Scientist: An aspartate on a helix of the target, a KaiC domain-containing protein from Methanosarcinaceae, sits cradled by our nanobody's CDR2.

The target sequence is: MERITSGIRGLDPLLGGGYPEGKGILITGPTGSGKTIIGIHFLYSNCSAGKKGLLILTRGLLEDLVLQSKDLGMDLEPFIDSGTLVVENVFENRIRETISSSRLGKGLEIREKDRISQIKTLSKDVEVVVQDSLGAFTSTQGCVGGDPFKKFDPIYRILAEHGCTSLFLIDDRAHQQLKGFADYLVFGKIELKLREDGISGKFSRYLSVTKMRATELSLENVQFELTSSGIRVK

The starting nanobody is: QVQLVESGGALVQPGGSLRLSCAASGFTVSDYRMRWYRQAPGKEREWVAGMYAVSGFTSYEDSVKGRFTISRDDARNTVYLQMNSLKPEDTAVYYCNVYRGERYWGQGTQVTVSS

Backbone model:
């Protein structure tokens, strides 16, 4: 099975050489745990190697993510400008649709089908994908009778069909709301954790690869740091 | 049923040219990213060239860049690899490949570059 680098030197050995090609990986953890930075490492390293990427942005502003990438020395903007990295900005489109479409739930449902179709087209022309993030704010399932799994399952299947190696970032609250359906569907899972030292009050960061099919896992918690140049595995 | 059949492999002298063909069935080549790989004796299979489905953008491994060209004939559902300025190190079995839910391989075609 071919492996796609995480862009994080100390992480690839824990993954059996990198993420399994064409598979979806769930990245969980609390706010501030480093999920977005894992996504930046992945996109930067693979786009630098000439792979076309897709960023599905479902929370936050693209401008802020790009600034963060520059501050880490992994500037994504040249790849966006060249078309090597395509951005699907779901968060801003959803806000605009809500403001302008104050009347009909049918209009929102039609736009959601158009979005899935666009992701299908984009998935044919990219190799690496980051969805940032599967969050409570992207819950179009706030409509009556909604099922959070209905949004994730079609996107996951489309990306897998076209051999996209995909990271799905999710905070712990939204992860609980999926009630394990995402965990069951994905090929692998990385859990990020913050641990407070009861004496010093300082936080340490840990990661654990808790699932990865076709991969031998140690199931250990591994300490890492968020540095000015990104993630460093200890 | 996905099938990939490579052809066009031969014995050629250094500096020569070959065109490999990959006839596909069970899917449409213009809907999926198509790739060429090669495997030299005693080595692992390595990526050589790729073509994206919609844009048609191509990419190549550094050692073949400028010498090899991937192309596609949608009407014949066939992918090609034009190999020019062949070198002894290009000797390998050449495979085409598609990822359609999972990875599919052809049986390969032997290219031998020897004086």
């Amino acid at each position: 099975m071919e492996r796609i680098t995480s862009g994080i030197r100390g992480l690839d050995p824990l993954l059996g050489g990198g993420y399994p090609e064409g598979k979806g990986i769930l990245i969980t953890g609390p706010t501030g745990s480093g999920k977005t930075i894992i996504g930046i490492h992945f996109l930067y390293s693979n786009c630098s190697a000439g792979k076309k990427g897709l960023l599905i942005l479902t929370r936050g502003l693209l401008e802020d993510l790009v600034l963060q990438s520059k501050d880490l020395g992994m500037d994504l903007e040249p790849f966006i400008d060249s078309g090597t990295l395509v951005v699907e900005n779901v968060f801003e489109n959803r806000i605009r649709e809500t403001i302008s479409s104050s009347r009909l739930g049918k209009g929102l449902e039609i736009r959601e089908k158009d979005r899935i179709s666009q992701i299908k087209t984009l998935s044919k022309d990219v190799e690496v994908v980051v969805q940032d993030s599967l969050g409570a704010f992207t819950s179009t399932q706030g409509c009556v009778g909604g099922d959070p799994f209905k949004k994730f399952d079609p996107i996951y299947r489309i990306l897998a069909e076209h051999g996209c190696t995909s990271l799905f970032l999710i905070d712990d609250r939204a992860h609980q709301q999926l009630k394990g359906f995402a965990d069951y569907l994905v090929f692998g899972k990385i859990e990020l954790k913050l641990r407070e030292d009861g004496i010093s009050g300082k936080f340490s960061r840990y990661l654990s690869v808790t699932k990865m099919r076709a991969t031998e896992l140690s199931l250990e918690n591994v300490q890492f740091e968020l540095t000015s140049s990104g993630i460093r595995v200890k | 049923q996905v099938q990939l059949v490579e052809s066009g492999g031969a014995l050629v002298q250094p500096g020569g040219s070959l065109r490999l063909s990959c006839a596909a069935s069970g899917f449409t080549v213009s809907d999926y990213r198509m790739r060429w790989y090669r495997q030299a004796p005693g080595k692992e299979r390595e990526w050589v060239a790729g073509m994206y489905a919609v844009s048609g953008f191509t990419s190549y491994e550094d050692s073949v860049k400028g010498r090899f060209t991937i192309s596609r004939d949608d009407a014949r559902n066939t992918v090609y690899l034009q190999m020019n300025s062949l070198k002894p190190e290009d000797t390998a079995v050449y495979y085409c490949n598609v990822y359609r839910g999972e990875r599919y391989w052809g049986q390969g075609t032997q290219v031998t570059v020897s004086s």

Colleague: That is target D125, numbering sequentially along each chain rather than by an antibody scheme. Every structure and binding outcome here is computed, not measured. Each mutant is built on and compared with the best design so far, the template.

Scientist: Would R to E at position 35, with Y to G at position 52, make binding worse or better?

Colleague: Far worse, by prediction. In the template, R35 in CDR1 forms salt bridges with target E21 and E127, while Y52 in CDR2 lies against target K52, D125, V126 and E127. The mutant has no reliable pose. An acid facing acids and the loss of a ring could both hurt, but their effects can't be separated.

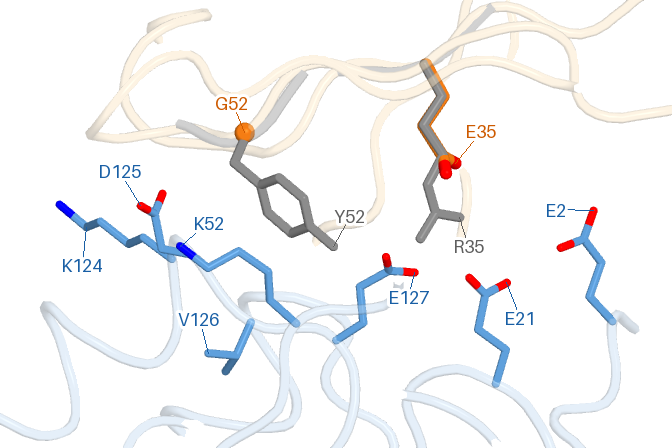
R to E at position 35 and Y to G at position 52, laid onto the template's pose near target E21, K52 and E127, with old side chains gray, new ones orange and target residues blue. Each close-up shows one of several predicted models, with close polar atoms joined by dashes; the discussion ignores those that don't recur across predictions.

Scientist: Is S to I at position 55, with R to L at position 100, neutral for binding?

Colleague: No, it's predicted to be very detrimental. S55 in CDR2 hydrogen-bonds to target D125 through both backbone and side chain, whereas R100 in CDR3 only grazes target E161. Losing the hydroxyl is a plausible cause, but the mutations come together and the mutant can't be placed with confidence.

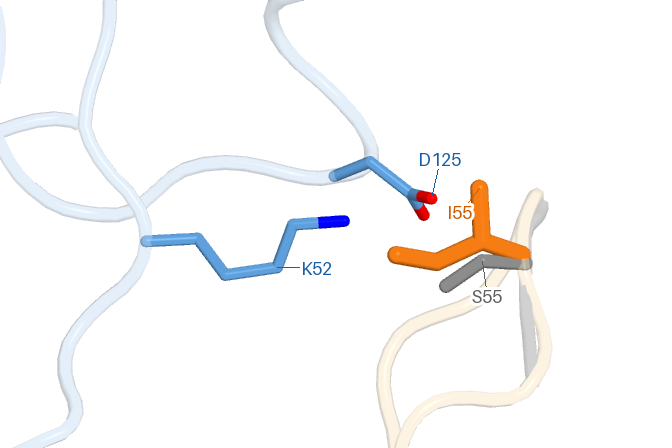
S to I at position 55, laid onto the template's pose beside target K52 and D125.

Scientist: Suppose I say G to Y at position 101 impairs recognition. True?

Colleague: Not true; predicted recognition improves, and this becomes the template. This CDR3 residue keeps its backbone hydrogen bond with target E161 and now rests against A160 and E161. The added surface probably outweighs the packing lost between binder Y37 and target E2, and binder Y52 and target V126.

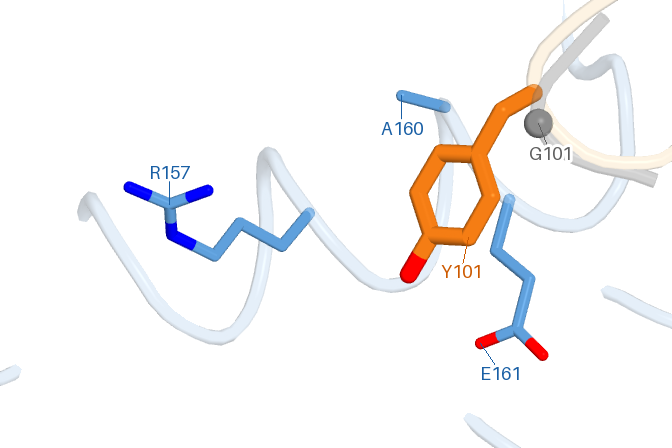
G to Y at position 101, with target R157, A160 and E161.

Scientist: True or false: with Y to N at position 99, the mutant binds less well than the template.

Colleague: True, it's predicted to bind less well. Y99 in CDR3 covers target G22 and G163 and hydrogen-bonds to K23 and the E21 backbone. Asparagine offers only a hydrogen bond to E21. Glycines leave the target's backbone exposed, which probably suits a flat ring.

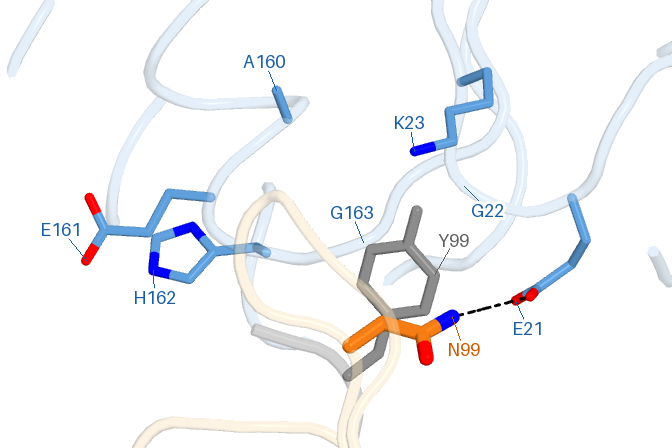
Y to N at position 99, with target E21, G22, K23 and G163.

Scientist: Would R to Q at position 33, with R to V at position 103, help or hurt?

Colleague: It's predicted to hurt badly. R33 in CDR1 pairs with target E127 and hydrogen-bonds to the backbone of H162 and G163; glutamine merely brushes V126 and E127. R103 in CDR3 pairs with target E2 and E21, while valine finds no lasting contact. Removing positive charge from this acidic surface is the likely cost, though neither mutation is isolated.

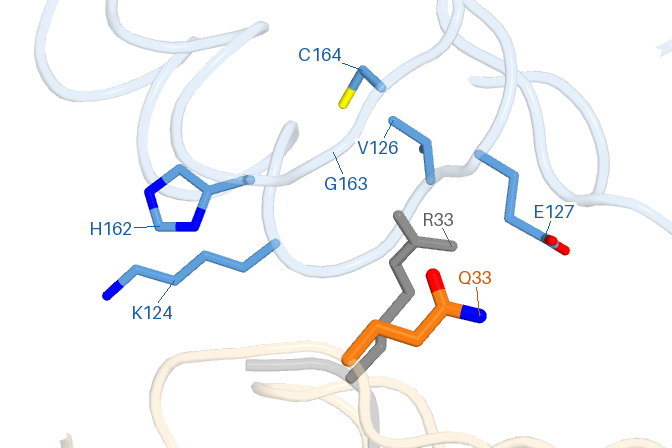
R to Q at position 33, with target V126, E127, H162 and G163.

Scientist: Is Y to T at position 99 a neutral change?

Colleague: No, modelled binding is far worse. Threonine still touches target G163 but gives up G22 and the hydrogen bonds to E21 and K23. Like asparagine, it seems too small to span the patch.

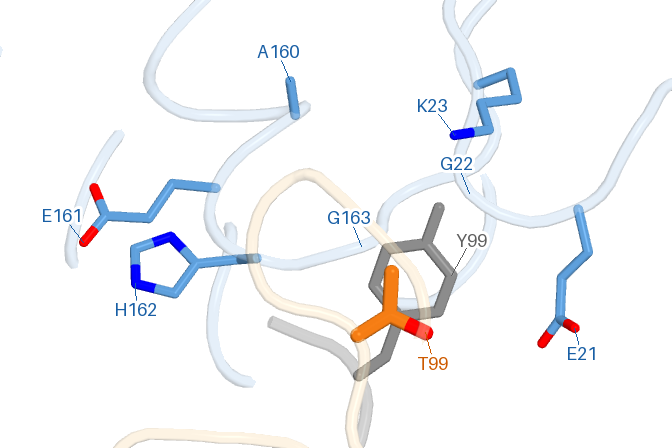
Y to T at position 99, with target E21, G22, K23 and G163.

Scientist: S to T at position 55 would impair recognition. True?

Colleague: Not true; predicted recognition stays about the same, and the template keeps serine. Threonine makes the same backbone and side-chain hydrogen bonds to target D125, so its hydroxyl apparently does the same job and its extra methyl adds little.

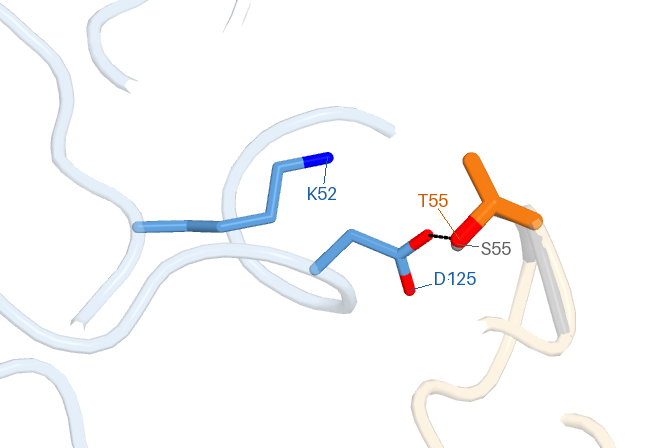
S to T at position 55, with target K52 and D125.

Scientist: True or false: R to N at position 33 weakens binding.

Colleague: True, and the predicted loss is large. Asparagine only skims target K124 through E127, without arginine's salt bridge to E127 or its bonds to the H162 and G163 backbone. Binder R35 also loses target E21. This single mutation suggests that position 33 needs reach, positive charge or both.

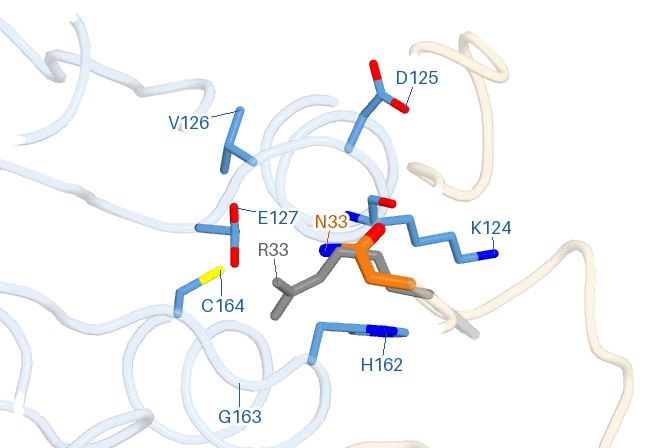
R to N at position 33, with target K124, E127, H162 and G163.

Scientist: Would R to K at position 33, with Y to F at position 101, be worse or better?

Colleague: Better, by prediction, and both enter the template. K33 gives up the salt bridge to target E127 but hydrogen-bonds to the backbone of S123, V126 and H162 and leans on K124. Its compact charged tip may suit the carbonyls at these helix ends. Binder F101 keeps tyrosine's contacts, so that hydroxyl looks dispensable, but neither mutation can take the credit alone.

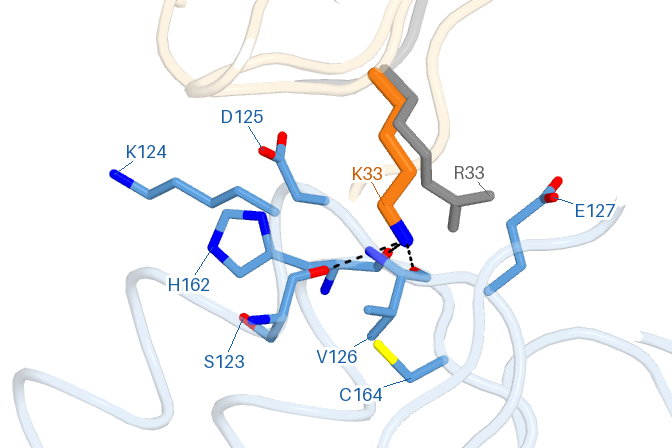
R to K at position 33, with target S123, K124, V126 and H162.

Scientist: Is K to R at position 33, with Y to G at position 52, neutral?

Colleague: No, it's predicted to be detrimental. Arginine still reaches the target backbone, but glycine hardly meets target D125 and loses tyrosine's packing and hydrogen bonds at target K52 and E127. The missing side chain may explain the drop, though the return to arginine could contribute.

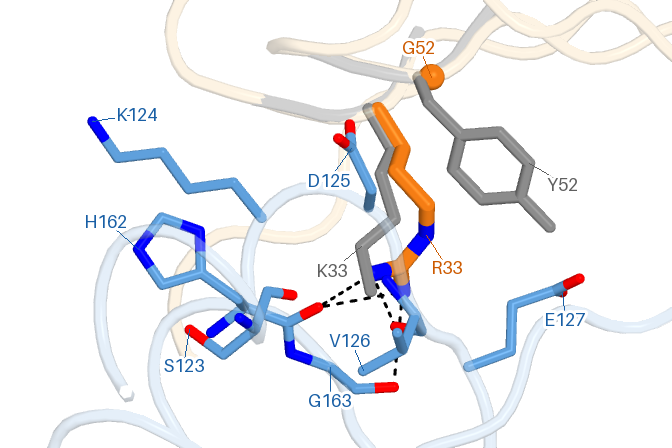
K to R at position 33 and Y to G at position 52, with target S123, D125, E127 and H162.

Scientist: Suppose I say Y to R at position 52 impairs recognition. True?

Colleague: Not true; modelled recognition improves, and R52 joins the template. It still lies along target K52 and D125, trading tyrosine's hydrogen bonds for one to the G50 backbone. Binder K33 gains packing, and binder R35 gains a salt bridge to target E2. Target K52 puts a like charge close by, which the neighbouring acids may offset.

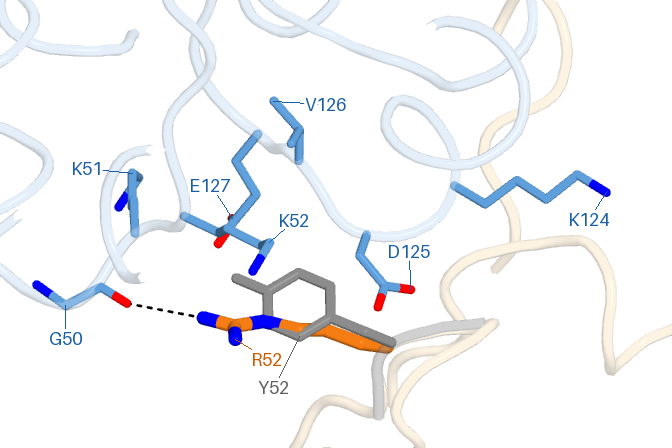
Y to R at position 52, with target G50, K52, D125 and E127.

Scientist: True or false: with Y to M at position 32 and R to Q at position 52, binding falls below the template's.

Colleague: True, far below in the prediction. In CDR1, methionine keeps tyrosine's contact with target H162 but loses the hydrogen bond and packing at E161. Glutamine drops the positive charge and bonds to the backbone of target D125 instead of G50. Either could be responsible, and a new salt bridge from binder R100 to target E161 evidently doesn't compensate.

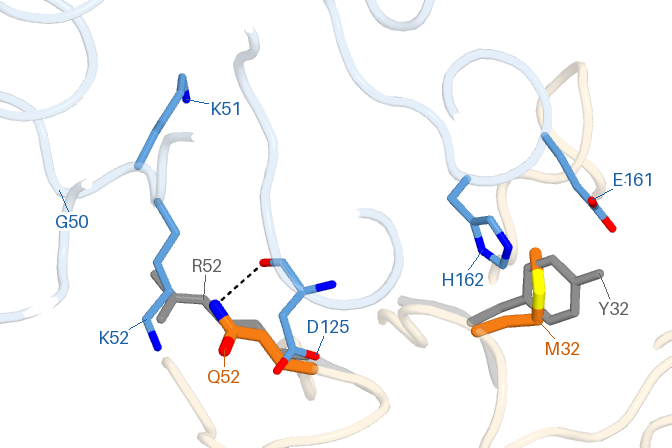
Y to M at position 32 and R to Q at position 52, with target G50, D125, E161 and H162.

Scientist: Would K to R at position 33, with R to W at position 52, make binding worse or better?

Colleague: Far worse, as computed. Arginine pairs with target E127 but loses lysine's backbone hydrogen bonds. Tryptophan spreads over target K52 and D125 through E127 without bonding to G50. Binder R35 also loses its salt bridges, so the bulkier pair may disturb the neighbouring charge network.

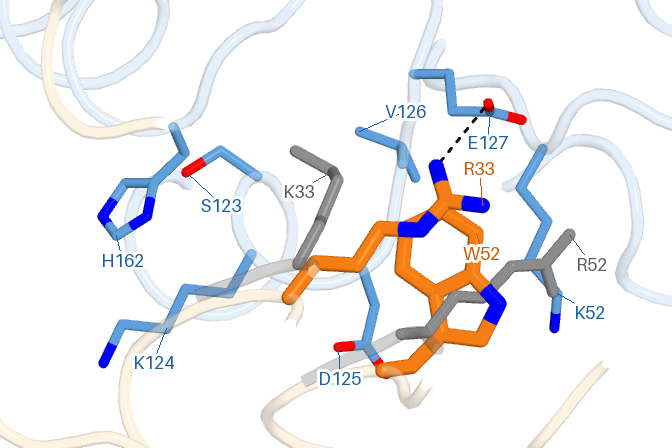
K to R at position 33 and R to W at position 52, with target K52, S123, V126 and E127.

Scientist: On the present template, is Y to N at position 99 neutral?

Colleague: No, it's predicted to be severely detrimental. The tyrosine that covers target G22 and G163 and bonds to K23 is gone, and no dependable pose emerges. The contacts don't explain why the penalty is larger on this template.

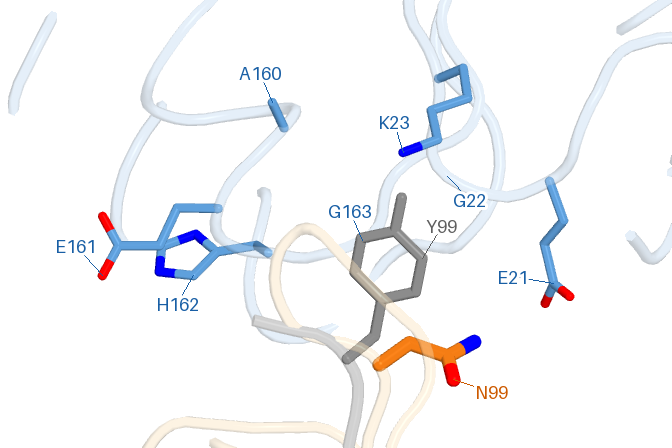
Y to N at position 99, with target G22, K23, H162 and G163.

Scientist: R to I at position 35 would impair recognition. True?

Colleague: True, predicted recognition suffers greatly. Arginine bridges target E2, E21 and E127, whereas isoleucine holds no stable contact, and binder Y37 loses target E2 as well. Binder R52 shifts from target G50 toward D125 and E127. A short, uncharged side chain presumably leaves the acidic cluster without its central partner.

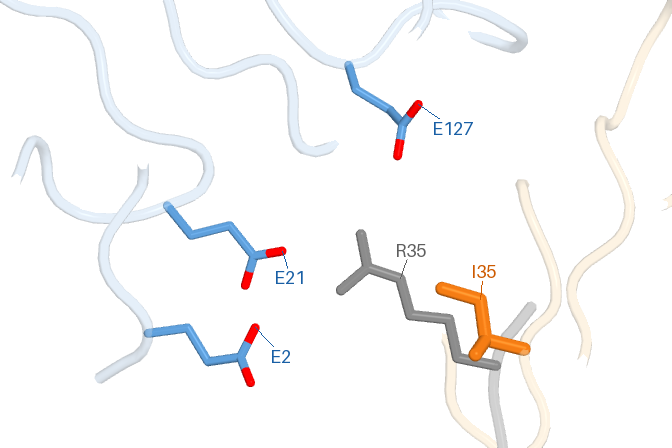
R to I at position 35, with target E2, E21 and E127.

Scientist: True or false: with Y to W at position 99, the mutant no longer binds as well.

Colleague: False; it's expected to bind about as well, and the template keeps tyrosine. Tryptophan still covers target G22 and G163, adds packing on E21, K23 and H162, and hydrogen-bonds to the A160 backbone instead of K23. Binder R35 loses target E2, perhaps cancelling any gain. Either ring appears to serve.

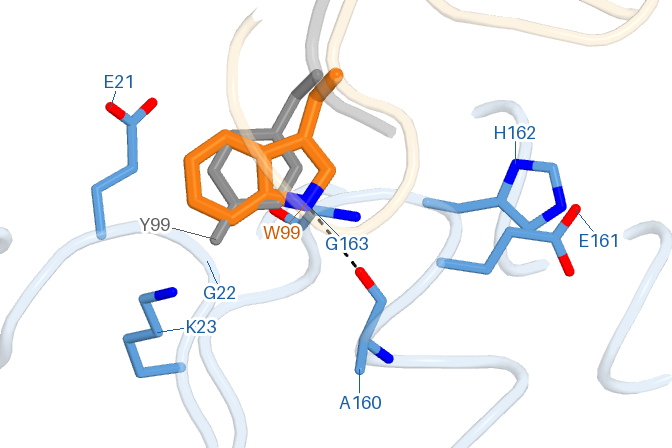
Y to W at position 99, with target G22, K23, A160 and G163.

Scientist: Which design is best overall?

Colleague: The one carrying R to K at position 33, Y to R at position 52 and G to F at position 101. Its predicted binding is far better than the start's, and its interface is confidently modelled.

Its sequence is: QVQLVESGGALVQPGGSLRLSCAASGFTVSDYKMRWYRQAPGKEREWVAGMRAVSGFTSYEDSVKGRFTISRDDARNTVYLQMNSLKPEDTAVYYCNVYRFERYWGQGTQVTVSS

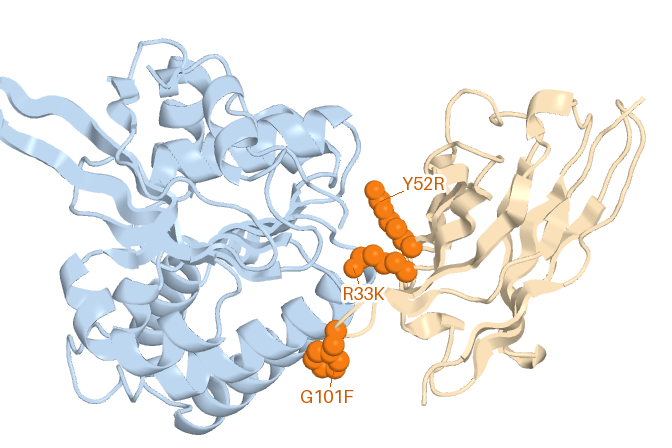
The whole final complex, with the target pale blue, the binder pale orange and side chains that differ from the start as orange spheres.

Scientist: So what does this target want from a binder?

Colleague: The predictions favor long, positive side chains facing its acids and exposed backbone. That means binder R35 amid target E2, E21 and E127, with binder R103 alongside; lysine at position 33 for the backbone of target S123, V126 and H162; and arginine at position 52, lying along target D125 and reaching G50.

They also favor rings in CDR3: tyrosine or tryptophan at position 99 over the target's glycines, and phenylalanine or tyrosine at position 101 against target A160 and E161. Serine or threonine at position 55 supplies a hydroxyl for target D125, and binder Y32 meets target E161 and H162, though the need for that hydroxyl, Y32 and R103 is inferred only from paired mutations.

They argue against small polar residues at position 99, neutral amides at position 33 and giving up the positive charge at position 35. Glycine, glutamine and tryptophan at position 52 also look unfavorable, though each appears only alongside another mutation.